Engineer: Which surface of the target does the binder cover?

Analyst: A patch of helices and adjoining loops on an HTH arsR-type domain-containing protein from the Terrabacteria group. The structures are computed, and each effect on binding reflects a calculated interface score rather than an experiment.

Engineer: The target sequence is: MPKALPVLDDISPICCAPLASTPDFPVEDAVRLAIRLKALADPTRLRLIAFMRSRPDQQACTRELAPVVGLSEPTVSHHLKTLEKAGLVSKERRGMSVHYTVETNAIRAMGVAIQLEDVGQIDSRSCRT

The starting antibody Fv is: VH: QVQLVQSGAEVKKPGSSVKVSCKASGYIFTYYLIHWVRQAPGQGLEWIGYIDISEGITEYNQKFKDKATITADESTNTAYMELSSLRSEDTAVYYCARSLGELDYWGQGTLVTVSS VL: DIQMTQSPSTLSASVGDRVTITCSASSSIFFVHWYQQKPGKAPKLLIYTTSNLQSGVPARFSGSGSGTEFTLTISSLQPDDFATYYCHQVDNGVNTFGQGTKVEVK

In silico complex, binder last:
Amino acid sequence: MPKALPVLDDISPICCAPLASTPDFPVEDAVRLAIRLKALADPTRLRLIAFMRSRPDQQACTRELAPVVGLSEPTVSHHLKTLEKAGLVSKERRGMSVHYTVETNAIRAMGVAIQLEDVGQIDSRSCRT
Amino acid sequence: QVQLVQSGAEVKKPGSSVKVSCKASGYIFTYYLIHWVRQAPGQGLEWIGYIDISEGITEYNQKFKDKATITADESTNTAYMELSSLRSEDTAVYYCARSLGELDYWGQGTLVTVSS
Amino acid sequence: DIQMTQSPSTLSASVGDRVTITCSASSSIFFVHWYQQKPGKAPKLLIYTTSNLQSGVPARFSGSGSGTEFTLTISSLQPDDFATYYCHQVDNGVNTFGQGTKVEVK
Repeated sequence: MPKALPVLDDISPICCAPLASTPDFPVEDAVRLAIRLKALADPTRLRLIAFMRSRPDQQACTRELAPVVGLSEPTVSHHLKTLEKAGLVSKERRGMSVHYTVETNAIRAMGVAIQLEDVGQIDSRSCRT
Repeated sequence: QVQLVQSGAEVKKPGSSVKVSCKASGYIFTYYLIHWVRQAPGQGLEWIGYIDISEGITEYNQKFKDKATITADESTNTAYMELSSLRSEDTAVYYCARSLGELDYWGQGTLVTVSS
Repeated sequence: DIQMTQSPSTLSASVGDRVTITCSASSSIFFVHWYQQKPGKAPKLLIYTTSNLQSGVPARFSGSGSGTEFTLTISSLQPDDFATYYCHQVDNGVNTFGQGTKVEVK
């Protein structure tokens, strides 16, 4: 069984500094980014997100999601909980059903965080024997 | 590229068991489900069950819950299906197939014959 | 469990014919997948999620439907298309195939 992912209190788009922004990437930012990347690093979860975003109302319940990935609703609910704990989806109970929505800002922030841009020339004497 | 290669044909007596293997190559084994499907001579396709390798979860057709056991070994990229208490009506070709919903690649099939 | 019933069970056709195969579900489902099988061979995926052609499948194959009724259409039958066709659905992790439709030469 995979380990449960930590739950983040704040799912704001800003989780950590971009990888290219500093040579000394902080450990705390590395951990926060890794938690979110790990939640996305699954073909089933990526396909669930893609389906939800393709919907006219950009949301779906587990009954609609389960056939997309060929799984039971309890198994899909487990995947969605993994995404929710990482702040990548949110849920709303509507009567007897739960509807899930992609947290677009959180995913966009991850995209910004993993961008690599050219940095200026560094001092060529940085690697000394 | 993607291949599922199954173990060879088996001839078994009633009451015995058989274990069929399905070795995967050409893709990341843990990213897909492995399904097992049987086809009795002259008959259609009948779903047995699947294993979700990344989550460690199996699902079975209710008909096969006490007959089939599906496992996987990540170190060898191999899925297995064991059938117990074999009867003559278990004579069929058994297929493995990979899936993320649809069954996009299938093994060549393994004929299991159960006769006295 | 949802039952899938294909019709017809057997279909005689000539090269060039338009062939339509139906798959009926016992209750409403979201989509089906279609497979082709030739004698002695494993099934091959043709169409997934009702209407999407699998890579390498000729454009003469198409799928449609919703609710309880789904169809596979071959617009102009070719010699390579004589085979048995199966629909497939998943409901809450339980997989069901139709009983199959054999398309044979007239």

Numbering runs sequentially along each chain, and antibody residues are marked heavy or light. What comes of heavy Tyr31→Ile, Leu33→Phe and Asp52→Asn together?

Analyst: Heavy Tyr31 rests on target Pro43 and heavy Leu33 on Leu71, while heavy Asp52 grazes Leu71, Thr75 and His79. Predicted binding is far weaker than for the start, our reference. No reliable pose emerges, so contacts cannot identify the cause.

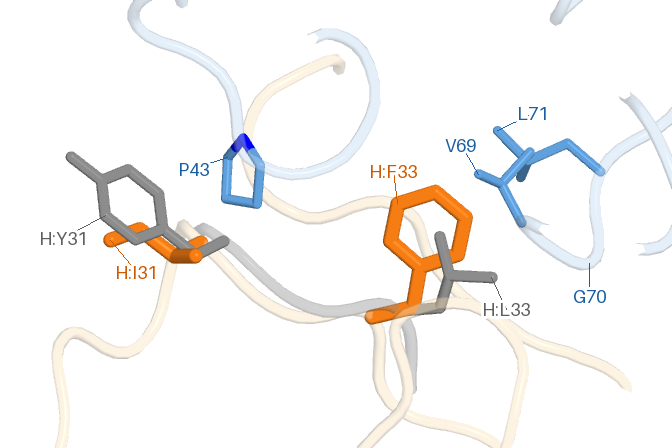
Heavy Leu33→Phe and Tyr31→Ile near target Pro43 and Leu71, with old side chains gray, new ones orange and target residues blue. The close-ups each come from a single predicted structure, whose polar contacts are dashed; the text goes by what most predictions agree on, which may be fewer bonds.

Engineer: What about heavy Tyr50→Glu with Gly101→Asp?

Analyst: Heavy Tyr50 lies against target Leu71, and heavy Gly101 skims Arg47, Val69 and Gly70. The variant is far inferior by the score, and its placement is uncertain. Two new carboxylates near a largely nonpolar patch may be costly to bury.

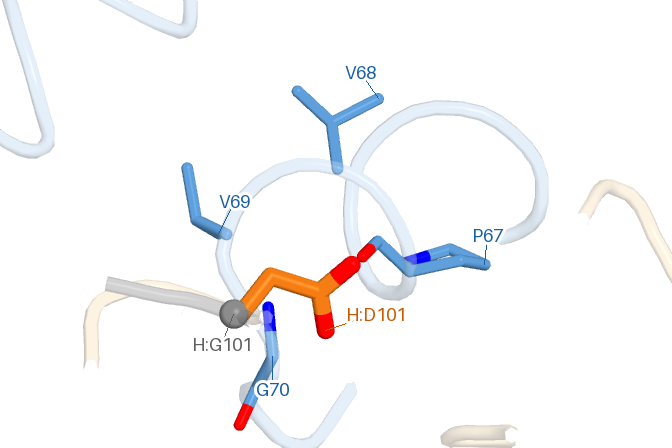
Heavy Gly101→Asp, overlaid on the reference pose, beside target Pro67, Val68, Val69 and Gly70.

Engineer: And light Val90→Trp alone?

Analyst: This CDR-L3 valine sits against target Gly70. Predicted binding is sharply reduced. There is no dependable pose to inspect, but an indole may be too large where valine already reaches the target's backbone.

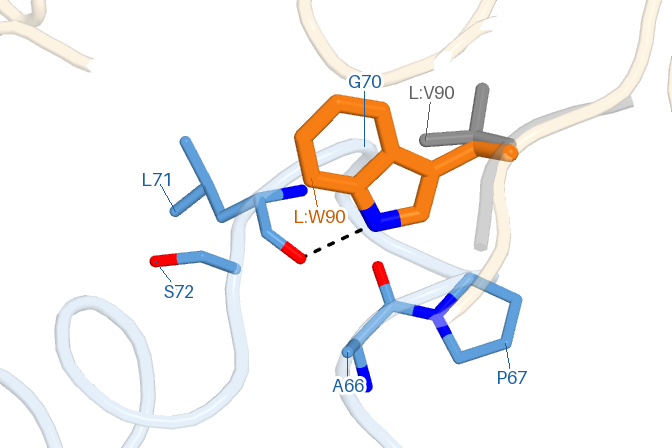
Light Val90→Trp near target Pro67, Gly70 and Leu71.

Engineer: How does heavy Asp52→His fare?

Analyst: The aspartate, in CDR-H2, only brushes target Leu71, Thr75 and His79. The variant is expected to be a stronger binder and becomes the reference. Histidine leans on Leu71 and hydrogen-bonds to His79. Its ring probably suits a spot that offers both a nonpolar surface and a polar partner.

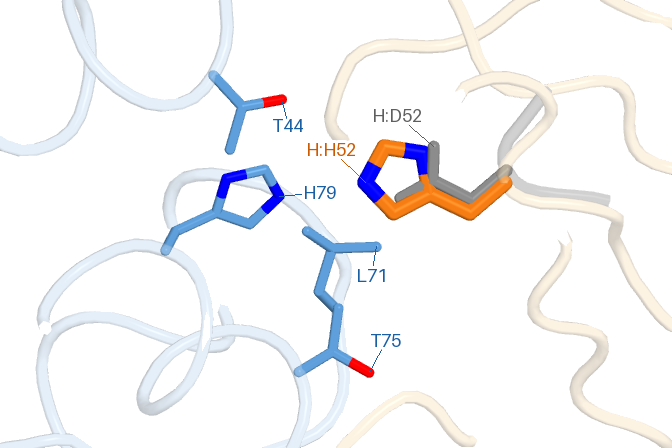
Heavy Asp52→His with target Leu71, Thr75 and His79.

Engineer: From there, what about heavy Leu33→Ile and His52→Val?

Analyst: Both old residues contact target Leu71, and the histidine also bonds to His79. Predicted binding is weaker. Isoleucine keeps its contact, but valine hardly reaches Leu71 and cannot form the bond. Heavy Glu55 also loses its packing with His79, although heavy Tyr50 gains a hydrogen bond to the Ser72 backbone. The shortened side chain at heavy 52 is a plausible cause, though not an isolated one.

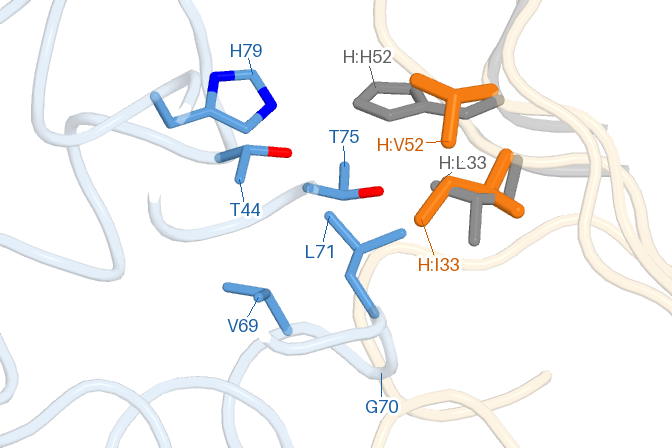
Heavy His52→Val and Leu33→Ile near target Leu71, Thr75 and His79.

Engineer: What does heavy Tyr31→Phe do?

Analyst: The tyrosine, in CDR-H1, covers target Pro43. Predicted binding is essentially unchanged, and the reference keeps tyrosine. Phenylalanine covers the same proline, suggesting that the hydroxyl adds little.

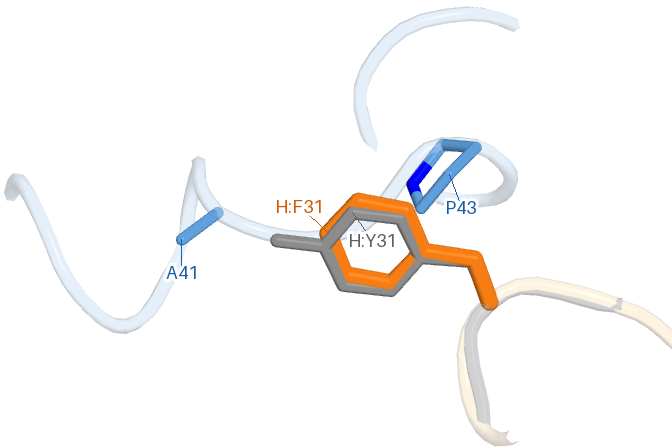
Heavy Tyr31→Phe beside target Ala41 and Pro43, with the reference overlaid on the variant's pose.

Engineer: Take heavy Leu33→Arg with light Phe31→Tyr and Gly93→Tyr.

Analyst: Heavy Leu33 meets target Leu71, light Phe31 covers Pro67 and Val68, and light Gly93 forms a backbone-to-backbone hydrogen bond with Leu71. By the score, this variant is inferior. Arginine still meets Leu71 and bonds to the Val69 backbone, while light Tyr31 adds target Phe51 and a bond to the Glu64 backbone. However, the bond at light 93 disappears, heavy Tyr50 and His52 leave Leu71, and the bond to His79 breaks. The new contacts apparently cannot offset the disruption around Leu71.

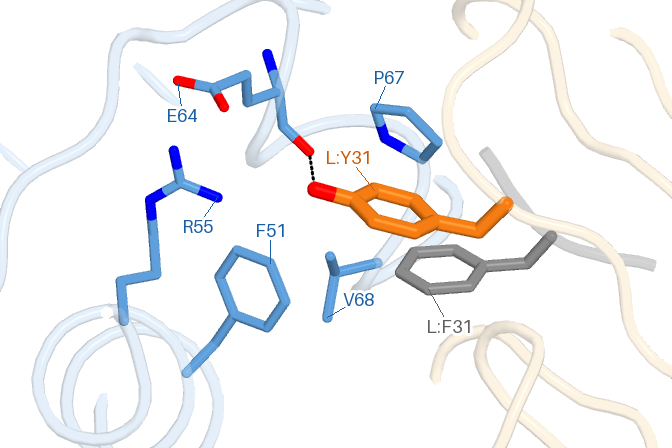
Light Phe31→Tyr with target Phe51, Glu64, Pro67 and Val68.

Engineer: And heavy Glu55→Trp with light Phe31→Ile?

Analyst: The glutamate hydrogen-bonds to target His78 and lies against His79, while the phenylalanine spans Pro67 and Val68. Predicted binding is improved, and both replacements enter the reference. Tryptophan spreads across target Pro2, Thr75, His78 and His79. Isoleucine retains only Pro67, and heavy His52 loses its bond to His79. The broad indole contact is the likelier source of the gain, but neither replacement appears alone.

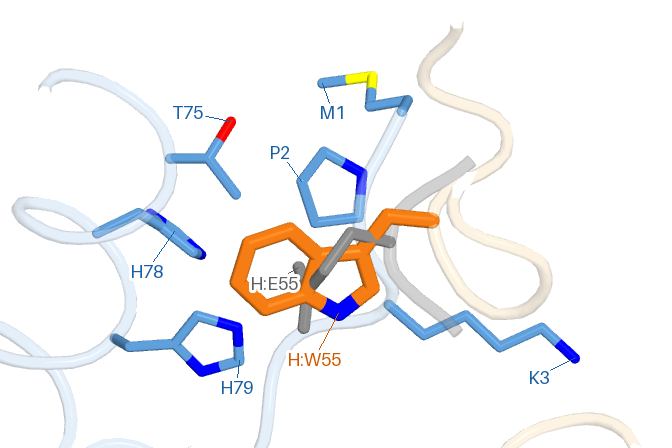
Heavy Glu55→Trp with target Pro2, Thr75, His78 and His79.

Engineer: What happens with heavy Tyr31→Asn plus light His33→Arg and Asn92→Gln?

Analyst: Heavy Tyr31 rests on target Pro43, and light His33 grazes Pro67. Light Asn92 contacts Ser72 and bonds to the Glu73 backbone. This is expected to be a weaker binder. Heavy Asn31 keeps Pro43, arginine bonds to the backbone of Pro67 and Val68, and glutamine contacts and bonds to Glu73. Yet heavy Tyr50 and light Gly93 both lose their hold on Leu71, which may outweigh the new polar contacts.

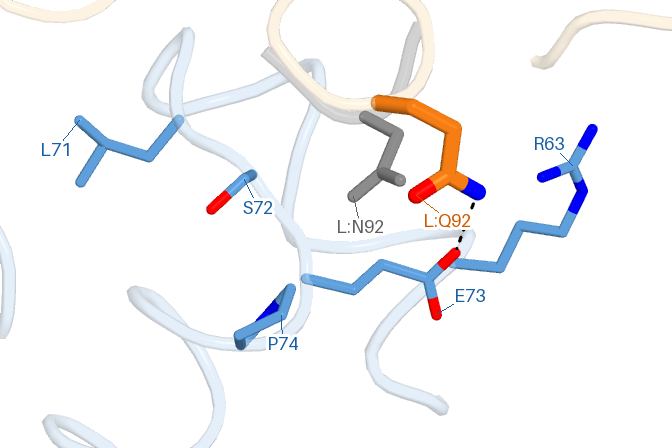
Light Asn92→Gln near target Ser72, Glu73 and Pro74.

Engineer: How about light Ile29→Val?

Analyst: This CDR-L1 isoleucine has no consistent contact with the target. Predicted binding stays about level, so the reference stands. Valine makes no consistent contact either, which probably explains why one less carbon matters so little.

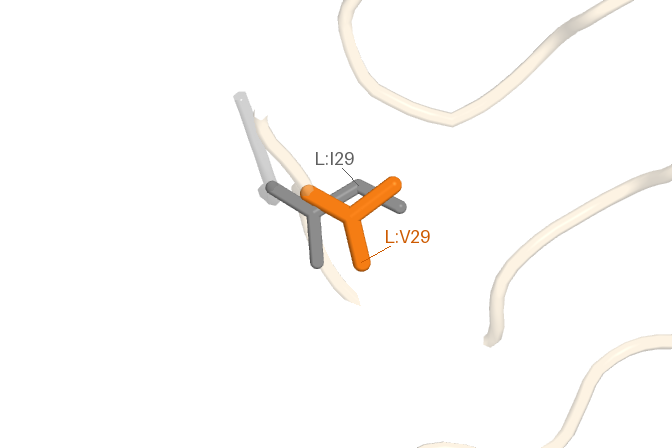
Light Ile29→Val, with no target residue close enough to be drawn.

Engineer: Suppose heavy Tyr31→Phe and light Ile29→Val are combined with heavy His52→Tyr.

Analyst: Heavy Tyr31 contacts target Pro43, light Ile29 has no steady partner, and heavy His52 now holds only Leu71. The combination is superior by the score, and all three replacements carry forward. Phenylalanine keeps Pro43 and valine stays clear. Heavy Tyr52 lies against Leu71 and Thr75 and restores the hydrogen bond to His79. Since the other two change little on their own, this longer ring with its polar tip probably supplies the gain.

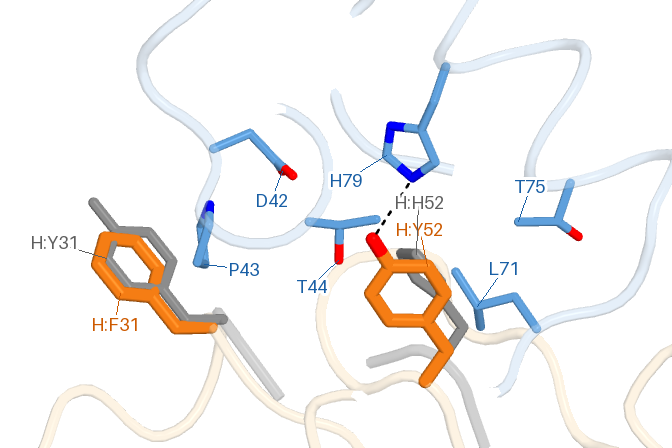
Heavy His52→Tyr and Tyr31→Phe with target Pro43, Leu71, Thr75 and His79.

Engineer: What about heavy Leu33→Ser and Tyr52→Lys with light Asn92→Pro?

Analyst: Both heavy residues press on target Leu71, with the tyrosine also engaging Thr75 and His79. Light Asn92 holds Ser72 and the Glu73 backbone. Predicted binding is much weaker. Serine scarcely reaches Leu71, lysine keeps only that leucine, and proline has no stable contact. Light Gly93 loses its backbone bond too. The cost is probably spread over several of these losses.

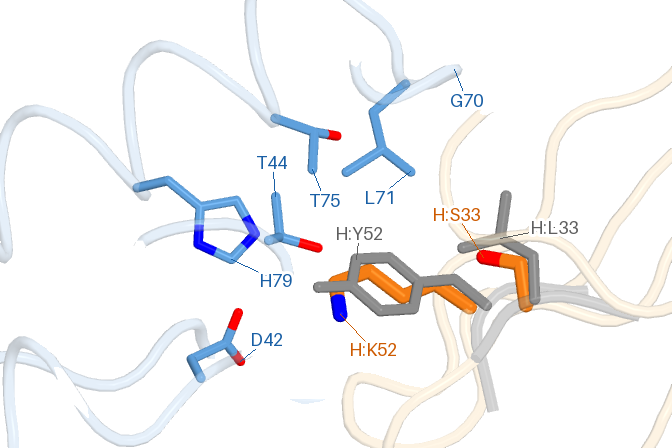
Heavy Tyr52→Lys and Leu33→Ser near target Leu71, Thr75 and His79.

Engineer: And heavy Gly101→Asp with light Gly93→Ser?

Analyst: Heavy Gly101, in CDR-H3, skims target Arg47 and the stretch from Val68 to Gly70. Light Gly93 bonds to the Leu71 backbone. The variant is expected to be a far weaker binder. It has no trustworthy pose, like the earlier variant with this aspartate. That hints at little room for a charged side chain at heavy 101, though both cases include another replacement.

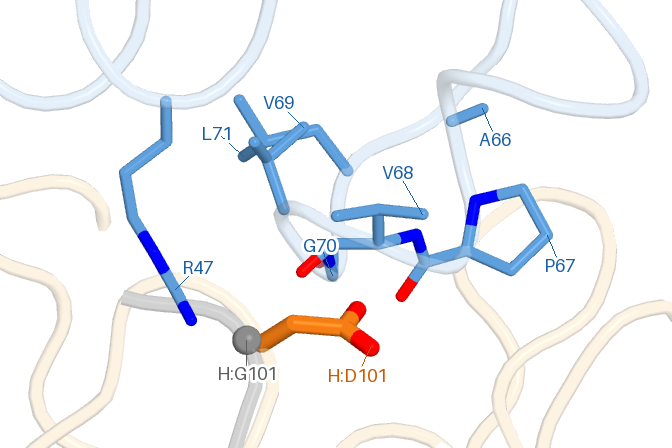
Heavy Gly101→Asp, overlaid on the reference pose, near target Arg47, Val68, Val69 and Gly70.

Engineer: Consider heavy Tyr50→Gln with light Phe30→Glu and Gly93→Trp.

Analyst: Heavy Tyr50 and light Gly93 both engage target Leu71, while light Phe30 lies across Arg63 and Glu64. Predicted binding is greatly reduced. Glutamine bonds to the Gly70 backbone and tryptophan rests on Ser72, so both links to Leu71 are gone. The new glutamate contacts Pro67 and Glu64, placing two negative charges close together. Lost anchoring and repulsion may both contribute.

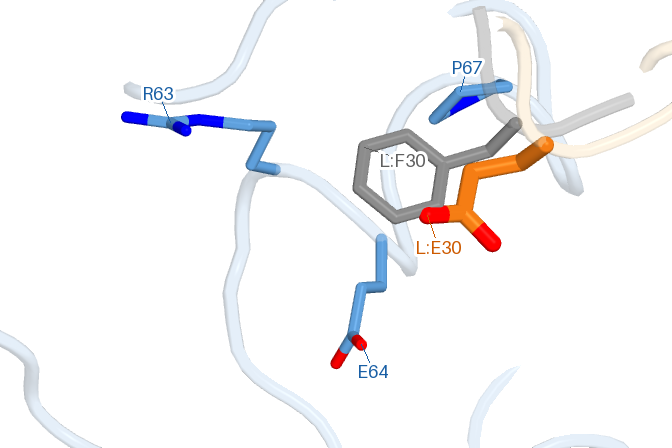
Light Phe30→Glu with target Arg63, Glu64 and Pro67.

Engineer: What does heavy Leu100→Glu do alongside light Gly93→Ser?

Analyst: The leucine lies against target Pro43 and Arg47, and its backbone hydrogen-bonds to Arg47. The glycine bonds to the Leu71 backbone. The score rates this variant far inferior. Glutamate preserves the leucine's contacts but forms no salt bridge, and heavy Gly101 gains a backbone bond with Val69. Serine touches Ser72 and gives up the Leu71 bond. That loss, or burial of an unpaired charge, could be responsible, though the contacts explain the size of the drop poorly.

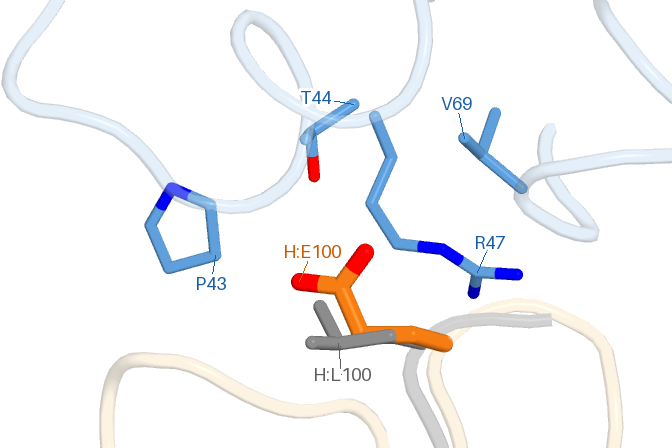
Heavy Leu100→Glu with target Pro43, Arg47 and Val69.

Engineer: And heavy Tyr52→Asn with light Phe30→Trp?

Analyst: The tyrosine contacts target Leu71 and Thr75 and bonds to His79, while the phenylalanine covers Arg63 and Glu64. Predicted binding is far weaker. Asparagine only brushes Leu71 and Thr75, with no bond to His79, and tryptophan trades Arg63 for Pro67. Short side chains repeatedly make poor contact from heavy 52, so I suspect the asparagine, without ruling out the tryptophan.

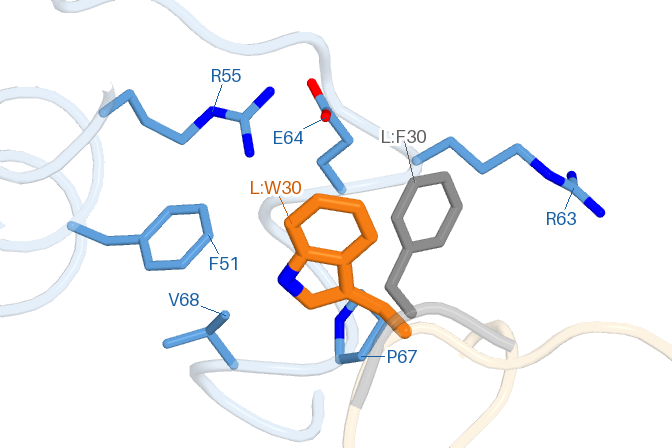
Light Phe30→Trp near target Arg63, Glu64 and Pro67.

Engineer: Which design comes out best overall?

Analyst: The one carrying heavy Tyr31→Phe, Asp52→Tyr and Glu55→Trp, with light Ile29→Val and Phe31→Ile. Its predicted binding is far stronger than the start's, and its interface is confidently modelled.

Its sequence is: VH: QVQLVQSGAEVKKPGSSVKVSCKASGYIFTFYLIHWVRQAPGQGLEWIGYIYISWGITEYNQKFKDKATITADESTNTAYMELSSLRSEDTAVYYCARSLGELDYWGQGTLVTVSS VL: DIQMTQSPSTLSASVGDRVTITCSASSSVFIVHWYQQKPGKAPKLLIYTTSNLQSGVPARFSGSGSGTEFTLTISSLQPDDFATYYCHQVDNGVNTFGQGTKVEVK

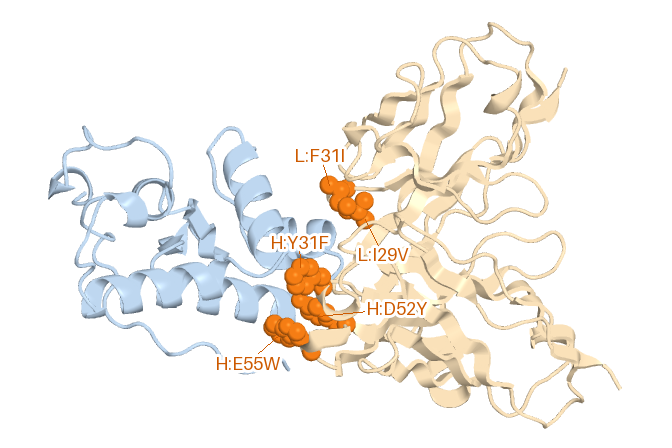
The whole final complex, with the target pale blue, the binder pale orange and side chains that differ from the start as orange spheres.

Engineer: So what does this target want from a binder?

Analyst: The predictions favor enclosing target Leu71, with leucine at heavy 33, tyrosines at heavy 50 and 52, and a backbone bond from light Gly93. Heavy 52 does best with a ring that can also hydrogen-bond to His79, and a broad aromatic at heavy 55 appears to suit Thr75, His78 and His79.

Around that core, either phenylalanine or tyrosine at heavy 31 covers target Pro43, while heavy Leu100 and a salt bridge from heavy Glu102 hold Arg47. Light Phe30 and Ile31 provide nonpolar cover for Arg63, Glu64 and Pro67, and light Asn92 bonds to the Glu73 backbone.

The predictions argue against tryptophan at light 90. Less firmly, because these replacements come in groups, they disfavor any side chain at light 93, short ones at heavy 52, acids at heavy 50, 100 and 101 or light 30, and new hydrogen bonds gained at the expense of the grip on target Leu71.